User: A lone loop aspartate stands out on an otherwise helical surface of the target, the IstB-like ATP binding N-terminal domain from Bacillota.

The target sequence is: MTNQSTIDKLIEMHLTAMADAFRIQMDDPAMKEVPFEDRFGMLVDVEYSNRKNNRLKRLSLNSQMPASQRLITILDES

The starting minibinder, 91 residues long, is: MTLREALKEINAVLADLARIKREGRGHKEFIERYKNVGWPPVVNSRPLKKAISPGEAALKKHGKFSPWMLHYLKTMAKVLRGTIEENLAKQ

How should I read comparisons among its mutants?

Advisor: Every structure and change in binding here is a computed prediction, with no measurement behind it. Each mutant carries substitutions in the binder and is compared with the parent sequence, the best design so far.

User: Y72 lies in binder helix 4, with unknown contacts because the starting design has no reliable placement on the target. Does binding rise after Y72L?

Advisor: No, it is predicted to fall. The mutant cannot be placed reliably either, so contacts offer no explanation. Y72 stays.

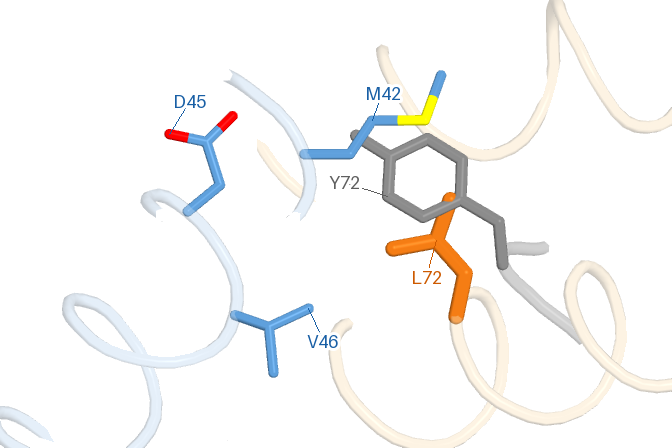
Y72L near target M42, D45 and V46, with the old side chain gray, the new one orange and target residues blue. Here and below, any dashes link polar atoms that lie close in one sampled model; the text follows the consensus of the predictions, so the two can differ.

User: What's the likely effect of H62N, in helix 3, where the contacts are equally uncertain?

Advisor: Likely no real change in predicted binding. The pose remains unresolved, and H62 stays.

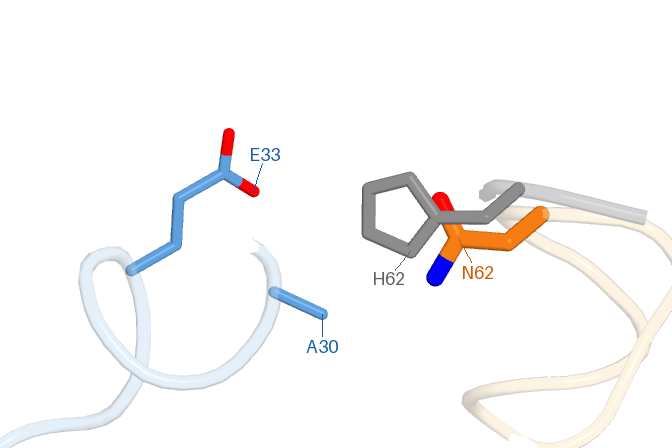
H62N beside target A30 and E33.

User: W68, in helix 4, also has no assignable partners. Suppose W68F is introduced. What happens?

Advisor: Predicted binding improves greatly, and this becomes the parent sequence. In a now credible pose, F68 nestles among target A21, I24, Q25, D28, M31, M42 and L43, and a backbone hydrogen bond links it to D28, the loop aspartate. This largely nonpolar pocket may fit a phenyl ring better than the bulkier indole.

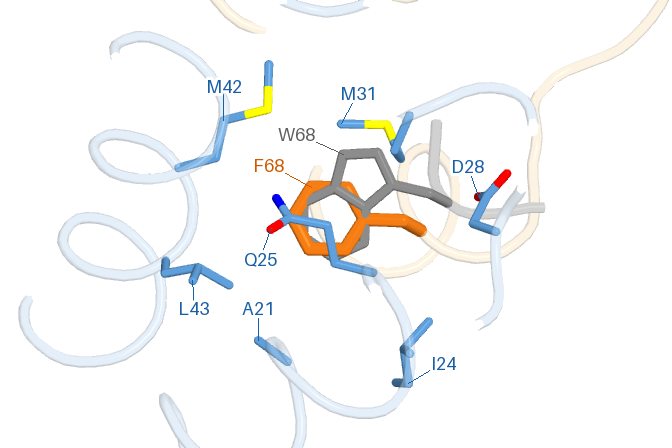
W68F among target A21, I24, Q25, D28, M31, M42 and L43.

User: F68 fills that pocket, while L7 in helix 1 has no consistent target partner. Is L7Y with F68Y enhancing, neutral or detrimental?

Advisor: Strongly detrimental to predicted affinity, so neither is kept. The binder no longer has a dependable pose. Burying a hydroxyl may be costly, or Y7 may disturb the binder's fold; the pair cannot separate these possibilities.

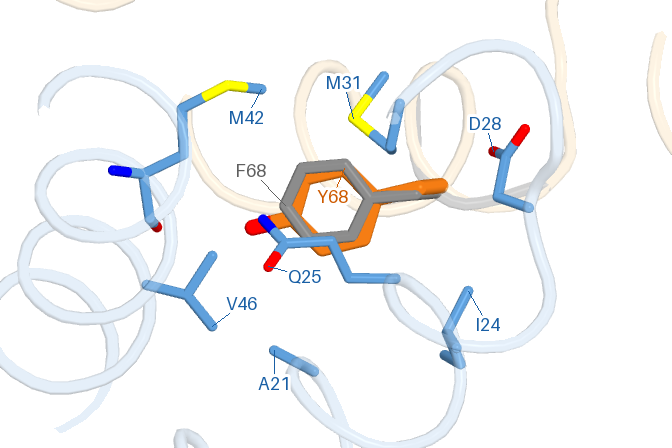
F68Y with target A21, I24, D28, M31 and M42.

User: Farther along helix 4, E86 rests against target L56. Does E86Y compromise binding?

Advisor: No, it's a large predicted improvement, and it is carried forward. Y86 lies against target L56 and L59 and makes a backbone hydrogen bond with S60. Binder V79 also gains target K52, and binder A89 reaches S60 and Q64. An aromatic ring plausibly covers the leucines better than a carboxylate does.

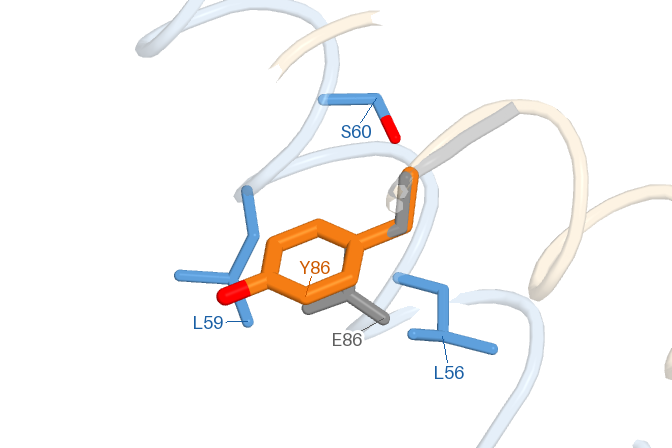
E86Y by target L56, L59 and S60, with the old binder overlaid on the new pose.

User: F68 touches the pocket's nonpolar lining, including target I24, M42 and L43. Does binding rise after F68T?

Advisor: No, it stays flat in the prediction, and F68 remains. T68 touches only target D28 and M31, keeping the backbone hydrogen bond and adding another to D28. That polar bond may offset the lost packing.

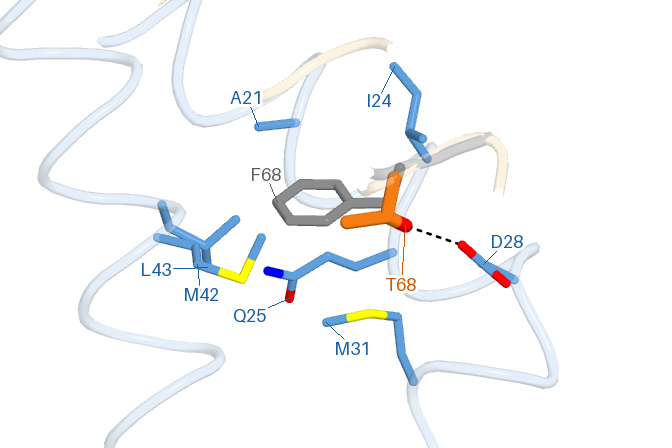
F68T among target I24, D28, M31, M42 and L43.

User: In the current parent sequence, H62 leans on target A30. What's the likely effect of H62N here?

Advisor: No real change is expected, so H62 stays. N62 only grazes A30, and binder Y86 loses its backbone bond with target S60, suggesting that neither interaction is decisive.

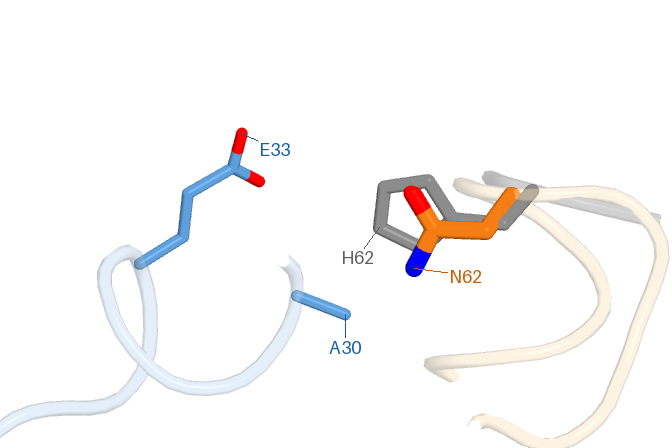
H62N near target A30 and E33.

User: Suppose F68A replaces the ring that spans the pocket from target A21 to L43. What happens to binding?

Advisor: It is predicted to weaken, and F68 is retained. A68 keeps target Q25, D28, M31 and the backbone bond but loses the rest of the pocket. Contacts with target V46, K52 and Q64 also disappear along the helix. Alanine seemingly gives up packing without threonine's compensating hydrogen bond.

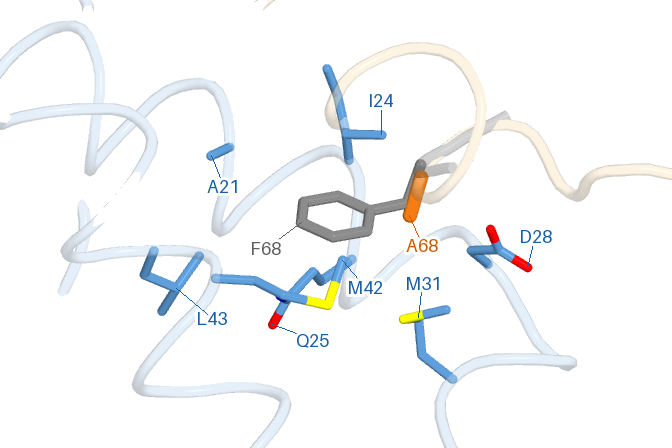
F68A among target A21, Q25, D28, M31 and L43.

User: In helix 4, G82 brushes target N53, L56 and S60, and T83 skims K52 and L56. How would you classify G82A with T83D?

Advisor: Enhancing, by prediction, and both enter the parent sequence. A82 sits against target N53 and L56, and D83 against L56. Binder M76, V79 and Y86 gain contact with target S49, N53 and S60 respectively, while A89 loses target Q64. Alanine may steady the helix and fill a gap, and aspartate may suit the nearby lysine, but neither can be credited alone.

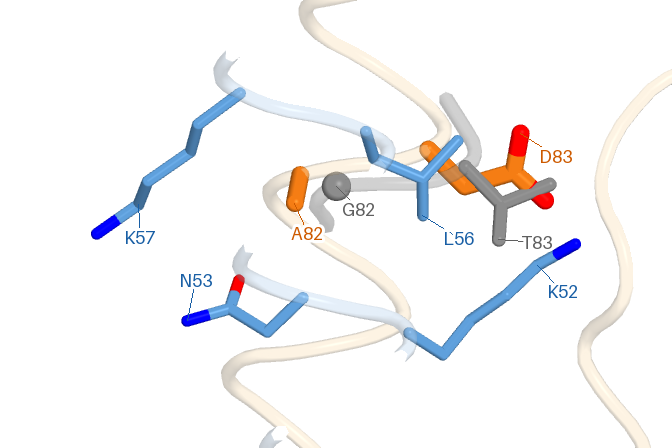
G82A and T83D facing target K52, N53, L56 and K57.

User: Does H62V, at the contact with target A30, compromise binding?

Advisor: No, it is predicted to match the parent sequence, which stands. V62 still meets A30, and binder P67 gains target D28. Binder K61 loses its salt bridge to target E33, and M76 leaves target S49. These shifts may roughly cancel.

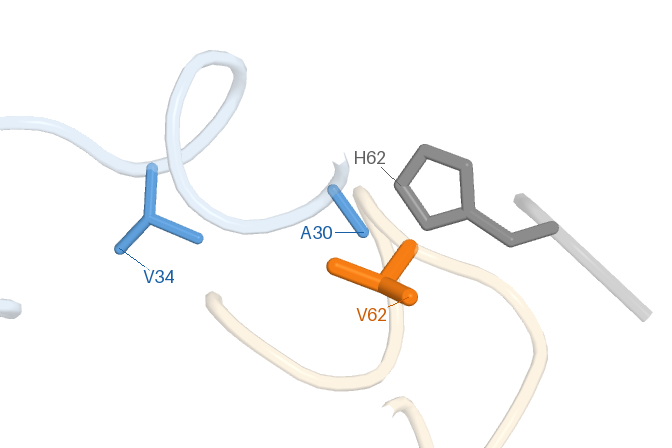
H62V by target A30 and V34, with the old binder overlaid on the new pose.

User: F68 sits against target I24, M31, M42 and their neighbours. Does binding rise after F68R?

Advisor: No, predicted binding falls sharply, and F68 stays. No trustworthy pose emerges, possibly because burying arginine's charge among nonpolar side chains costs too much, even near target D28.

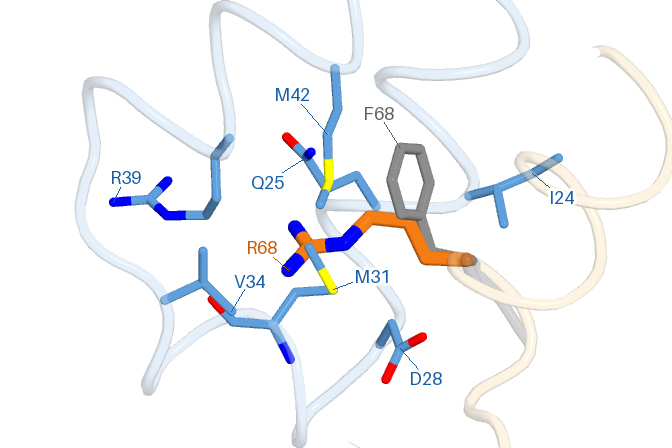
F68R near target I24, D28, M31, R39 and M42, with the mutant overlaid on the earlier pose.

User: In helix 4, H71 contacts target A21 and I24, and M76 contacts D45 and S49. What's the likely effect of H71V with M76Y?

Advisor: A loss in predicted binding, so neither is adopted. V71 keeps only I24, while Y76 keeps both partners and hydrogen-bonds to D45. Binder A89 regains target Q64, but F68, Y72 and V79 lose target I24, V46 and N53 respectively. Shrinking one side chain while enlarging another may unseat the helix.

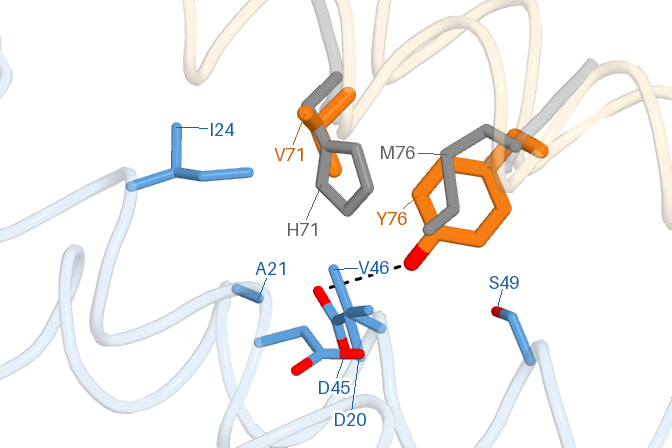
H71V and M76Y opposite target A21, I24, D45 and S49.

User: A58 in helix 3 has no regular target partner, and T75 in helix 4 touches target V46. What happens if A58H and T75S are introduced?

Advisor: Probably little change in computed binding, and the parent sequence stands. H58 just reaches target A30, S75 still meets V46, and binder M76 loses target S49. The threonine methyl appears dispensable.

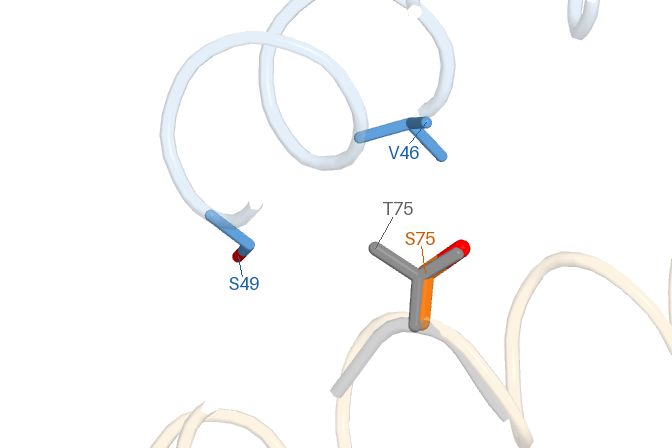
T75S beside target V46 and S49.

User: S66, in a binder loop, hydrogen-bonds to target D28, while M76 lies against D45 and S49. Is S66H with M76R enhancing, neutral or detrimental?

Advisor: Severely detrimental in the prediction, and neither is kept. H66 retains the bond and presses on target D28 and A30, and binder P67 also meets D28. R76 forms a salt bridge with D45 but leaves S49. Binder V79 and D83 lose target N53 and L56 respectively, so the added bulk may loosen packing farther along, though either substitution could be responsible.

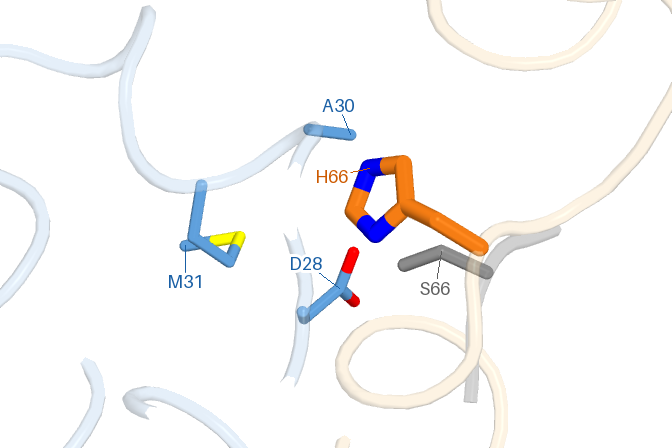
S66H beside target D28, A30 and M31.

User: A89, near the end of helix 4, touches target S60. Does A89E compromise binding?

Advisor: Yes, modelled binding is weaker, so A89 stays. E89 exchanges that contact for a hydrogen bond to target S63, which perhaps does not repay the cost of drawing a carboxylate out of water.

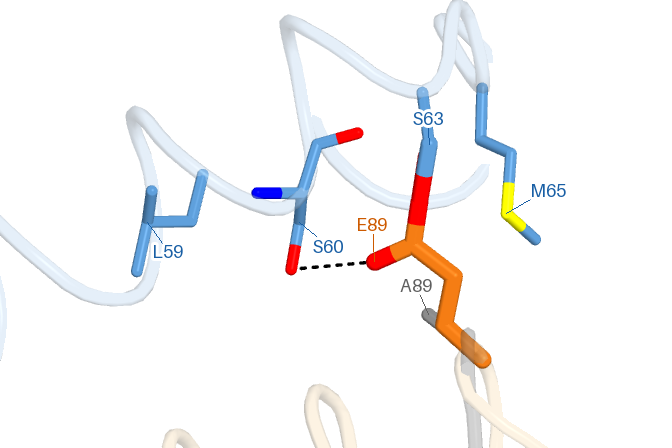
A89E by target L59, S60 and S63, with the old binder overlaid on the new pose.

User: S66 bonds to target D28, and F68 occupies the adjoining pocket. Does binding rise after S66D with F68Y?

Advisor: No, it is predicted to fall steeply, and the parent sequence stands. D66 touches target D28 and A30, bringing like charges together. Y68 keeps the pocket contacts and adds a hydrogen bond to the backbone of target M42, while binder V79 loses target S49. Repulsion is a plausible cause, but both mutants containing Y68 fare badly, so tyrosine may contribute.

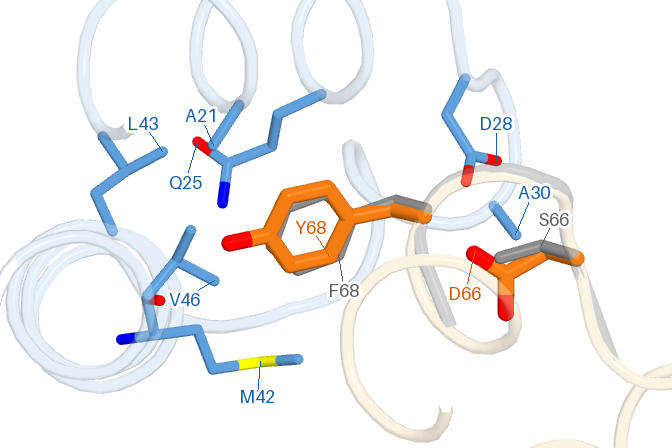
S66D and F68Y among target Q25, D28, A30, M42 and L43.

User: F68's partners include target A21, D28 and L43. What's the likely effect of F68L?

Advisor: A large loss in predicted binding, so F68 remains. L68 keeps target I24, Q25, M31, M42 and the backbone bond but no longer rests on A21, D28 or L43. Binder P67 gains target D28, and V79 loses target S49. Leucine's shape may fit poorly, though the contacts don't explain why smaller residues cost less.

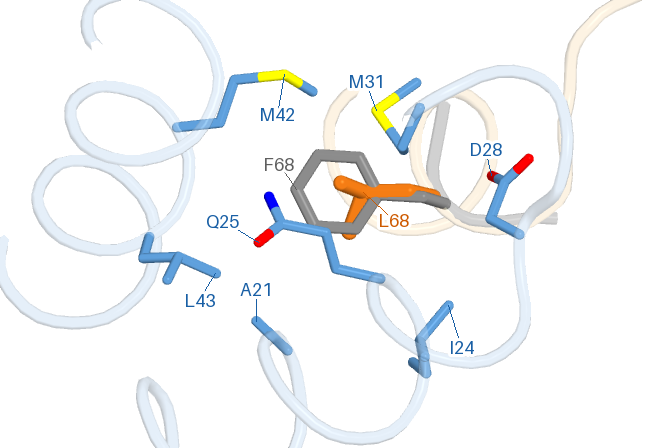
F68L among target A21, I24, D28, M31, M42 and L43.

User: M76 meets target D45 and S49, and V79, a helical turn along, meets S49, K52 and N53. Suppose M76Q and V79L are introduced. What happens?

Advisor: Little change in binding is expected, and neither is carried forward. Q76 trades its packing for a hydrogen bond to S49, L79 keeps valine's partners, and binder H62 leaves target A30. This polar stretch seems to accept either arrangement.

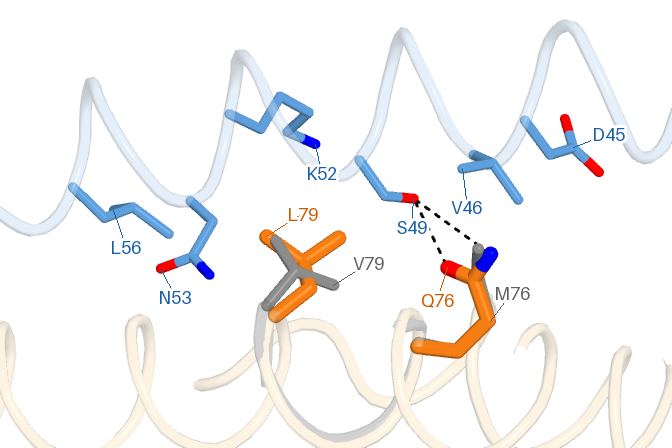
M76Q and V79L facing target D45, S49, K52 and N53.

User: With F68 in the pocket and T75 against target V46, does F68M with T75S compromise binding?

Advisor: No, predicted binding is about level with the parent sequence, which stays. M68 keeps the backbone bond and the pocket apart from target A21 and L43, and S75 keeps V46. Binder P67, H71 and A89 gain contacts, while H62, M76 and Y86 lose some. Flexible methionine may adapt to the pocket in a way that leucine cannot.

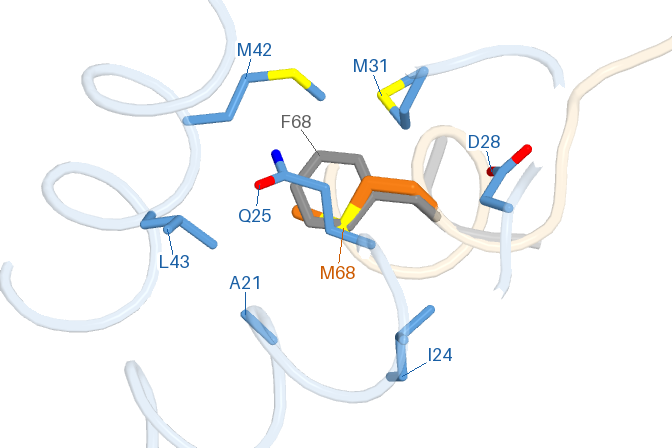
F68M among target A21, I24, Q25, M31, M42 and L43.

User: Which design ranks best overall?

Advisor: The one combining W68F, G82A, T83D and E86Y, which has a confidently modelled interface and far better predicted binding than the start.

Its sequence is: MTLREALKEINAVLADLARIKREGRGHKEFIERYKNVGWPPVVNSRPLKKAISPGEAALKKHGKFSPFMLHYLKTMAKVLRADIEYNLAKQ

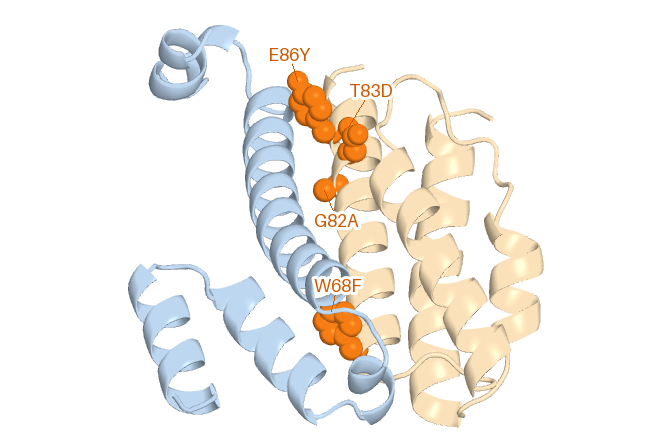
The whole complex, with the target pale blue, the binder pale orange and side chains that differ from the start as orange spheres.

User: What does this target want from a binder?

Advisor: The predictions favor helix 4 lying along the target with an aromatic anchor toward each end: F68 in the pocket beside target D28, and Y86 over target L56 and L59. Between them, binder H71 covers target A21 and I24, Y72 contacts M42 and V46 and hydrogen-bonds to D45, and the A82 and D83 pair meets L56. Binder S66 offers target D28 an uncharged hydrogen bond, and small A89 sits against target S60.

They leave latitude at binder position 62 and, within the pairs compared, accept serine at 75, glutamine at 76 and leucine at 79. Position 68 tolerates threonine, or methionine alongside T75S.

They disfavor tryptophan, leucine, arginine and alanine at 68, glutamate at 89 and, in the starting design, leucine at 72. Tyrosine at 68, histidine or aspartate at 66, valine at 71 and tyrosine or arginine at 76 are suspect, although each appears only in a pair. An extra hydrogen bond or salt bridge brings no predicted gain when packing is lost along the helix.